# Nanobody substitutions against an antirestriction protein

The target is an antirestriction protein from Asticcacaulis: MSQALVAAVSPITLIPDEERGSFIPKLLPGVPLIMAENYIFDILSNLCRDYRGGLWNYYRTHNGALYSAPTGYGQMRLMCDGNFFDDEMSEDAAGIVATLFTLSHLSFRYPSDAIATNYEKLREFSYRHPESVLISRAID

The starting nanobody, numbered sequentially, is: QVQLQESGGGLVQAGGSLRLSCVASGRTLSKYDNVWFRQAPGKERKFVAAIFLRIAIYAESVKGRFTISRDNAKNTVHLQMNSLKPEDTAVYYCHSRKSLRGPHYWGKGTQVTVSS

Predicted structure:
Amino acid sequence: MSQALVAAVSPITLIPDEERGSFIPKLLPGVPLIMAENYIFDILSNLCRDYRGGLWNYYRTHNGALYSAPTGYGQMRLMCDGNFFDDEMSEDAAGIVATLFTLSHLSFRYPSDAIATNYEKLREFSYRHPESVLISRAID
Amino acid sequence: QVQLQESGGGLVQAGGSLRLSCVASGRTLSKYDNVWFRQAPGKERKFVAAIFLRIAIYAESVKGRFTISRDNAKNTVHLQMNSLKPEDTAVYYCHSRKSLRGPHYWGKGTQVTVSS
């Protein structure tokens, strides 16, 4: 297999502007749209005291998971009450953490195969992420 | 090992209130999704409310009447149930789960009976 084939399989794909409107319904099928949009934001706000809103990017991983992440922060300090996690990670890793928490927690109220599958694929993707140890510690 | 113990159930007239508690031993509840389920006789166990971090979600049938909260100092989760209806009659179970695929724990349940 050539280097060109390896380079053609990017780890993530940014969701283009024209597809943004359909992203949240695909990420969280069966969840009321307003709740779904607010929940990811609320999770990150609870984890990161310096989070102050702004734009988020939407991504699809090469193994088919969906996640969102904030933009413009660079490194973010996440603090998880009761688990003794207090460390910095990239905004991309923070987005993965927030998305994993969202999928897991909302699955109690809005169970679906799609939410479960996305959680599993995103968790699998996270093990190969450059910040896999931080992500694992944050959600552990 | 996490051990969960529910309390606060009982018999109450419609329109009344009860406060359920779930005390955990062994591990800190704040790292877990903390969930109440209920099961009426002959029915499947149904989601009632969950809390994670400071964010609570509710089944549509209890929204506005029930409030879930967590007291981290006492390692206890509460379910305040107001404006109770006969259809709220069920065994209420405390449930804790680390994640969708992580370890999860169940309490033994506490009976709530709402008479008309």

Every structure and binding effect here is a computer prediction, not a measurement.

## CDR2 and the target's helices

Would I55->F/Y58->W hurt how this binder sticks to the target? Yes, it is predicted to hurt badly. In CDR2, F55 lies against target Y39, D42, I43 and N46 as isoleucine does, and W58 keeps the backbone hydrogen bond to target R109. Elsewhere, binder S99 gains target Y119, but binder D33 loses its hydrogen bond to H105 and binder K98 its salt bridge to D140. The larger rings may disturb the fit, and the starting design remains the template.

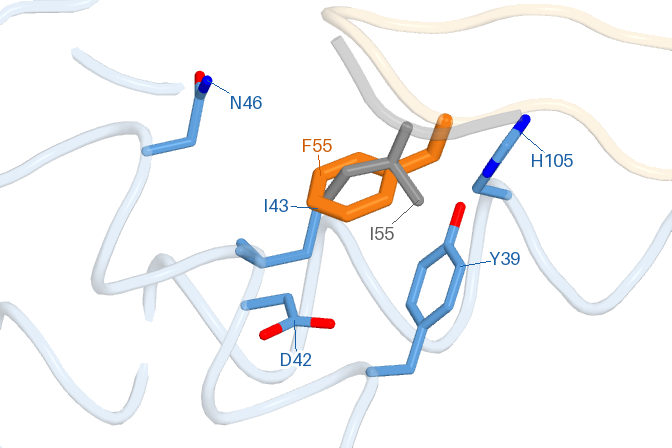
I55->F beside target Y39, D42, I43 and N46, with the old side chain gray, the new one orange and the target blue. Dashes in these pictures mark polar contacts in a single prediction; only those that persist from model to model count as bonds in the text.

Suppose S30->G/I57->R/S99->A were introduced. What would happen to binding? It would probably weaken greatly, and no reliable pose emerges. The serines, in CDR1 and CDR3, only graze the target, whereas I57 nestles against target Y39, H105 and L106. A charge in that largely hydrophobic spot is a plausible cause, though it is not tested alone.

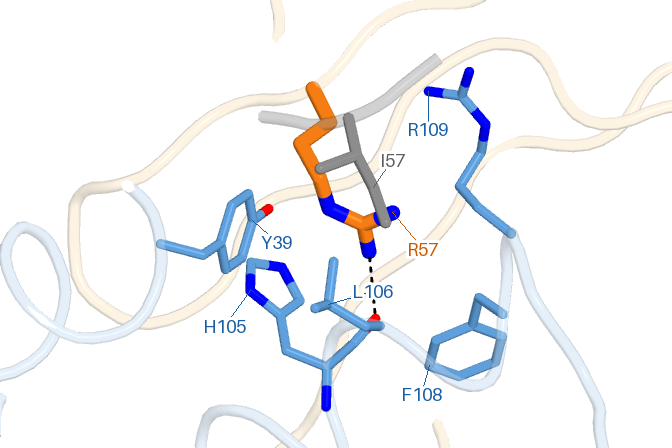
I57->R near target Y39, H105, L106 and R109.

Is I57->L a gain-of-affinity substitution? No, predicted affinity is essentially unchanged, so the template keeps isoleucine. Leucine meets the same target Y39, H105 and L106, suggesting that either aliphatic shape fits.

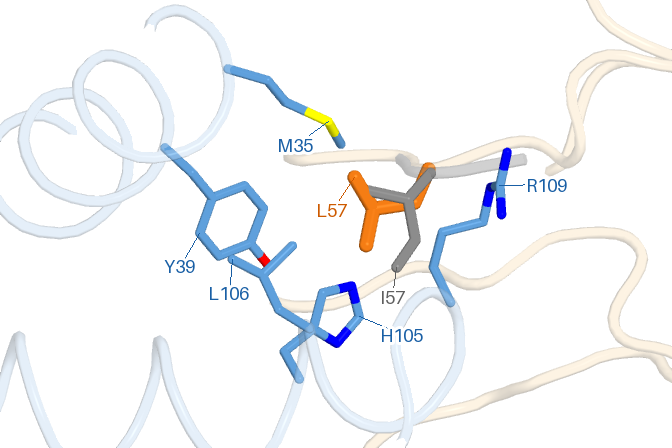
I57->L among target Y39, H105 and L106.

Does the I55->Y/Y58->V variant lose affinity? Yes, the predicted loss is large. Y55 hydrogen-bonds to target D42 but leaves I43 and N46, and V58 loses the backbone bond to target R109. The binder shifts, pulling its K31, F52 and L53 off target G82, F101 and L47. Both rounds with a ring at 55 fare poorly, but both also alter 58.

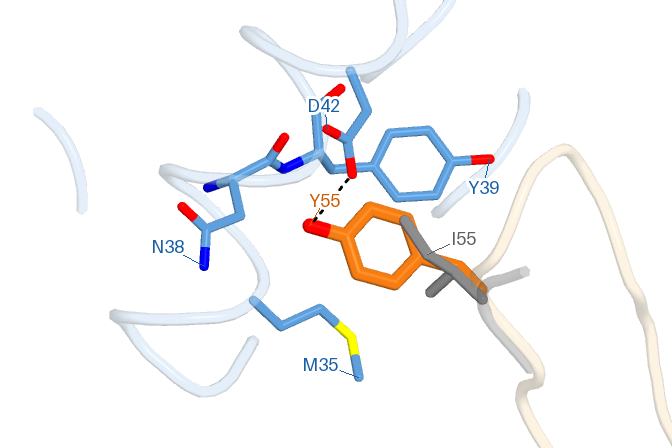
I55->Y near target Y39 and D42, with the old binder laid onto the new pose.

Would F52->Y/R54->N hurt binding? Yes, this CDR2 pair is expected to weaken it. Y52 keeps target F101 and H105 but loses I43, and the shorter N54 only brushes target N46, to which arginine makes a hydrogen bond. Either loss could account for the result.

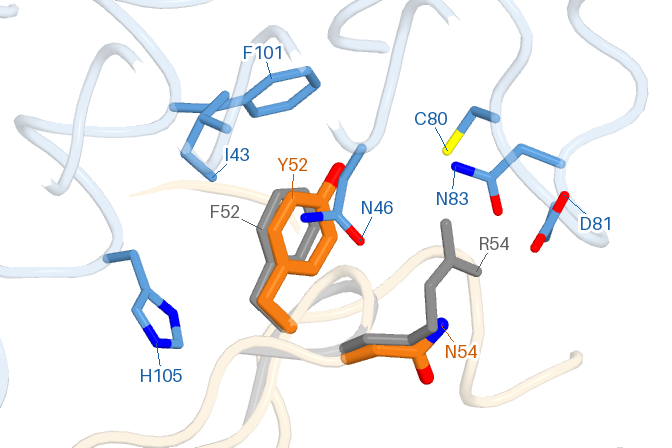
F52->Y/R54->N with target I43, N46, F101 and H105.

## CDR1 and CDR2 around target H105

What would happen if K31->R/F52->I were introduced? Binding would probably fall sharply, with no dependable placement of the binder. In the template, K31 of CDR1 rests on target G82, and F52 spans target I43, F101 and H105. Arginine preserves the charge, so the ring's replacement by a β-branched side chain is the likelier, though unproven, cause.

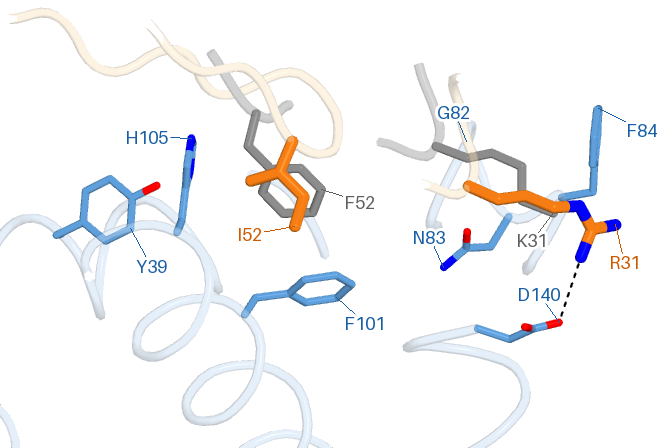
F52->I/K31->R near target G82, F101 and H105.

Does D33->Y raise affinity? No, the modelled affinity stays about level, and the template stands. This CDR1 position trades its hydrogen bond to target H105 for one to the backbone of F101, and adds S104 to its packing on H105 and F108. Meanwhile binder R97 loses its bonds to target S104 and S107, and binder K31 leaves G82. Gains and losses appear to cancel.

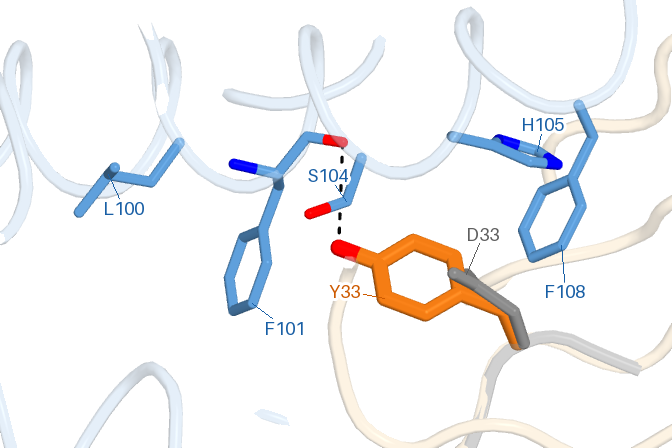
D33->Y beside target F101, S104, H105 and F108.

Does the A50->T/I51->D/R54->W variant lose affinity? Yes, a steep loss is predicted, and the pose becomes uncertain. Binder A50 and I51 scarcely reach target H105, while R54 hydrogen-bonds to target N46. Tryptophan may forfeit that bond, and aspartate at the normally inward-facing position 51 could unsettle CDR2.

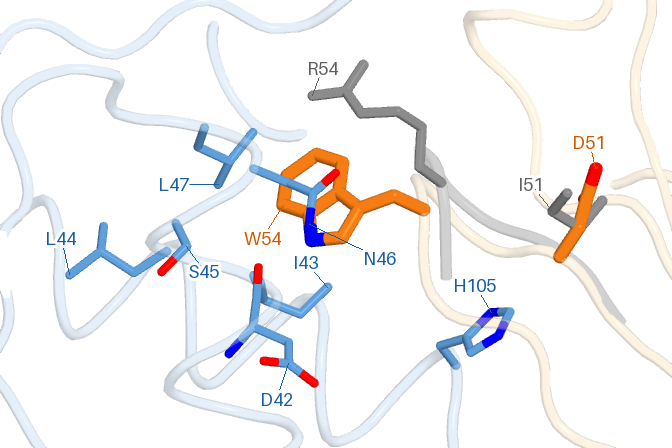
R54->W/I51->D near target N46, L47 and H105, with the variant laid onto the earlier design's pose.

Would F52->L by itself hurt the binder's hold? Yes, it is predicted to hurt a great deal. Leucine keeps target F101 and H105 but falls short of I43. Binder L53 picks up target C80, yet binder K31 leaves G82 and binder D33 loses its hydrogen bond to H105. In this template, the ring may help position neighbouring residues.

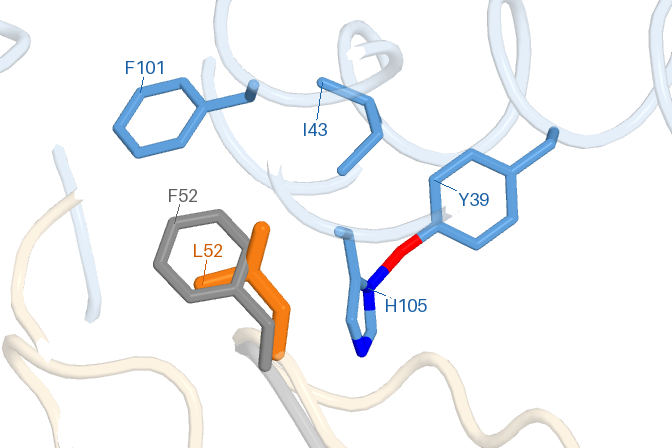
F52->L among target I43, F101 and H105.

## CDR3 and the neighbouring loops

Suppose the binder carried S30->Y/I51->R/K98->L. How would it bind? Probably far more weakly, and no trustworthy complex is found. Leucine cannot make the salt bridge between K98 of CDR3 and target D140. The round also adds bulk beside target D81 and G82 and again puts a charge at binder position 51, so blame cannot be assigned.

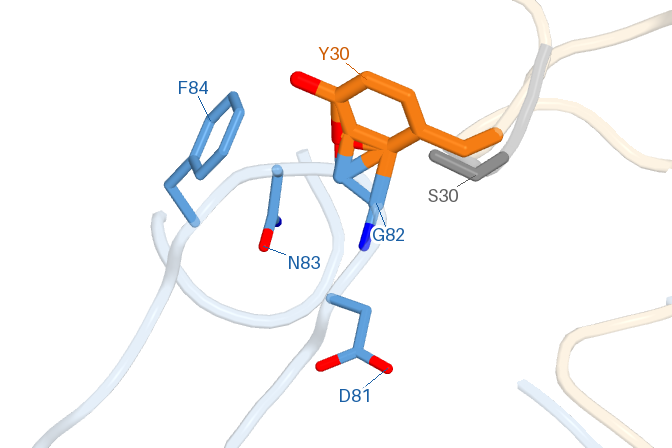
S30->Y beside target D81, G82, N83 and F84.

Is R97->L a gain-of-affinity substitution? No, it cuts predicted affinity severely and leaves no convincing pose. R97 in CDR3 hydrogen-bonds to target S107 and the backbone of S104 while lying against F108. Leucine offers a greasy surface without arginine's reach or hydrogen-bond donors, which suggests that those polar features matter here.

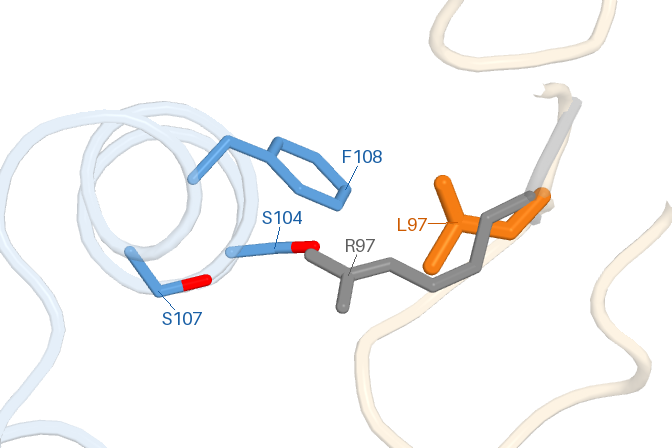
R97->L facing target S104, S107 and F108.

Does the A50->D/F52->Y variant lose affinity? Yes, it is expected to lose a lot, and its placement is unresolved. Aspartate puts a charge where a small methyl group skims target H105, and tyrosine adds a hydroxyl near target I43 and F101. The result is poorer than with F52->Y/R54->N, which hints that D50 adds a cost of its own.

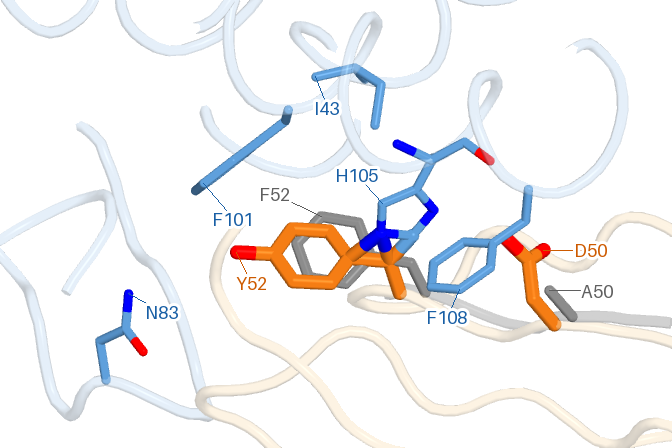
F52->Y/A50->D near target I43, F101, H105 and F108.

Would D33->S/F52->L/L100->F hurt binding? No, it should actually help, and this variant becomes the template. In CDR3, F100 gives up leucine's backbone bond to target S104 but adds S107 to its packing on S104, A116 and Y119. S33 keeps the hydrogen bond to target H105, and the backbones of binder L52 and I55 now bond to H105 too. Binder S99 gains target Y119, while K31's contact with target G82 and K98's salt bridge disappear.

Since F52->L alone is predicted to be very harmful, its partners seem to compensate. The ring at 100 may fill its site better, or the small, neutral serine may let CDR2 settle around H105, but no round separates the two.

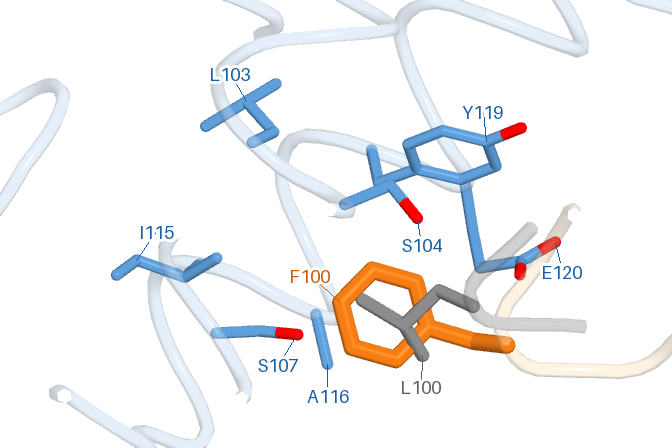
L100->F against target S104, S107, A116 and Y119.

What if F100->W were introduced into this template? Binding would probably weaken, so phenylalanine stays. Tryptophan keeps the ring's contacts and adds target I115, and binder R54 regains a hydrogen bond to target N46. However, binder I55 loses its backbone bond to H105. The bigger ring may nudge the binder out of place, despite touching more of the target.

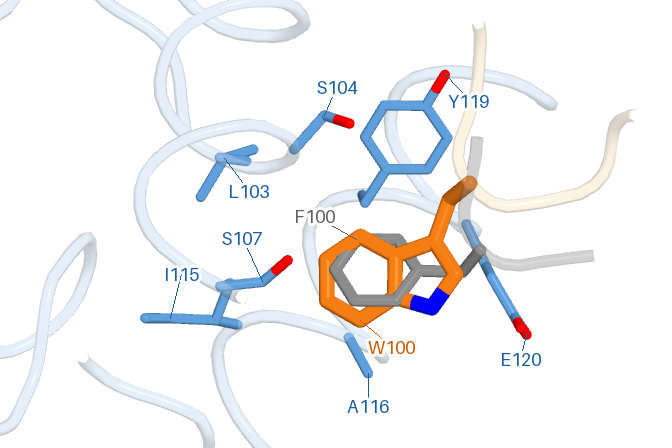
F100->W with target S104, S107, I115, A116 and Y119.

## The rim of the interface

Is I55->V a gain-of-affinity substitution? Yes, computed affinity improves, and V55 enters the template. Valine lets go of target N46 but keeps Y39, D42, I43 and the backbone bond to H105, while binder F100 now reaches target I115. A smaller side chain may let the binder seat more closely, consistent with the poor rounds that put rings here.

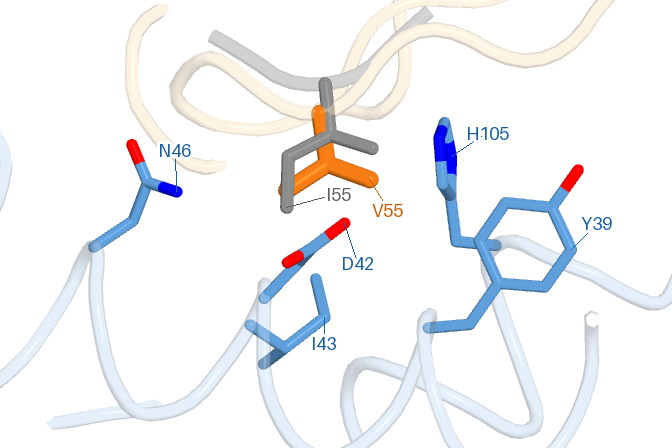
I55->V beside target Y39, D42, I43 and H105.

Does the T28->V/S99->N variant lose affinity? No, it is predicted to gain, and both substitutions are carried forward. Their own contacts do not explain why: position 28 has no lasting contact either way, and N99 lies on target Y119 as serine does. CDR1 does engage further, with binder R27 meeting target F84, L29 meeting D81, and the S30 backbone bonding to D81, although binder R101 stops packing on E120. The benefit may come indirectly through loop shape.

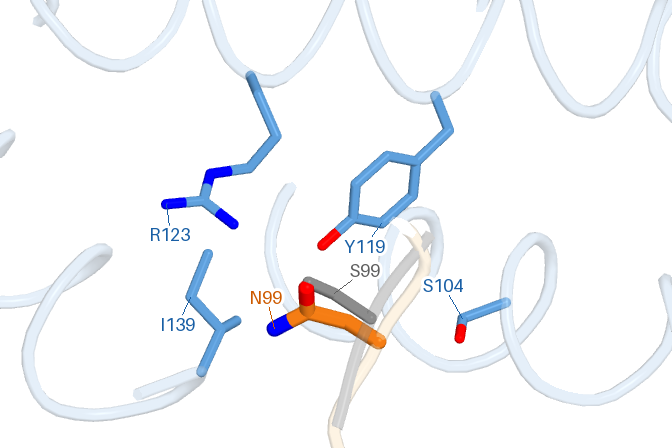
S99->N near target S104, Y119 and R123.

Would L29->R/Y58->D hurt binding? No, it likely has no real effect, and the template is retained. R29 touches target D81 and F84 as leucine does, and D58 keeps the bond to target R109, which uses the binder's backbone and so needs no particular side chain. Binder R97 gains a hydrogen bond to target S104, while binder N99 leaves Y119.

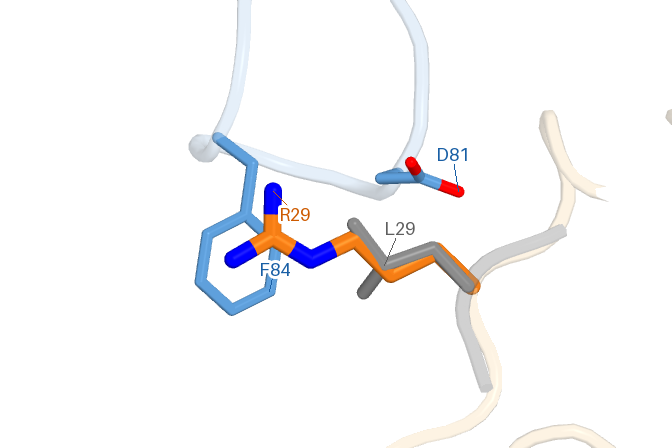
L29->R beside target D81 and F84.

## What the target favors

The best design carries T28->V/D33->S/F52->L/I55->V/S99->N/L100->F. It has a confidently modelled interface and is predicted to bind far better than the start: QVQLQESGGGLVQAGGSLRLSCVASGRVLSKYSNVWFRQAPGKERKFVAAILLRVAIYAESVKGRFTISRDNAKNTVHLQMNSLKPEDTAVYYCHSRKNFRGPHYWGKGTQVTVSS

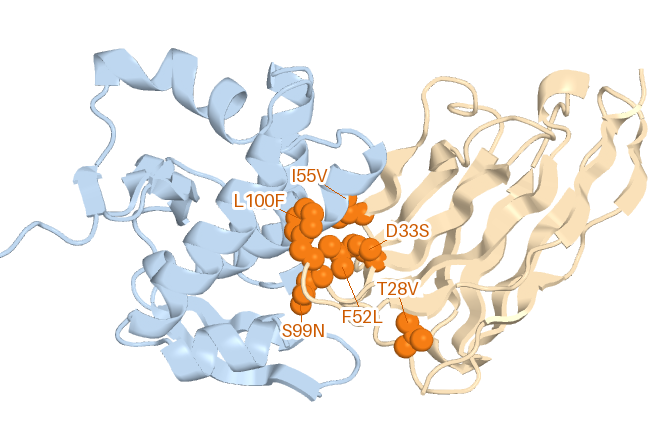
The final complex, with the target pale blue, the binder pale orange and side chains that differ from the start as orange spheres.

The predictions favor a binder that wraps the target helix bearing H105 and F108. Binder V35, F37, F47 and H95 surround F108, and R97 supplies hydrogen bonds to S104 and S107. Near H105, the favored arrangement is a small polar residue at binder position 33, leucine at 52, valine at 55, and isoleucine or leucine at 57. Leucine at 52 succeeds only in the company of S33 and F100, whose ring covers target A116 and Y119.

At the edges, binder E60 pairs with target R109, binder R101 pairs with E120 and E124, and CDR1 rests on target D81 and F84. Binder positions 29 and 58 appear able to take a charge.

The predictions argue against leucine at 97, tryptophan at 100 and an unaccompanied leucine at 52. Less certainly, because they appear only in combinations, they also disfavor rings at 55, tyrosine or isoleucine at 52, and charges at 50, 51 or 57.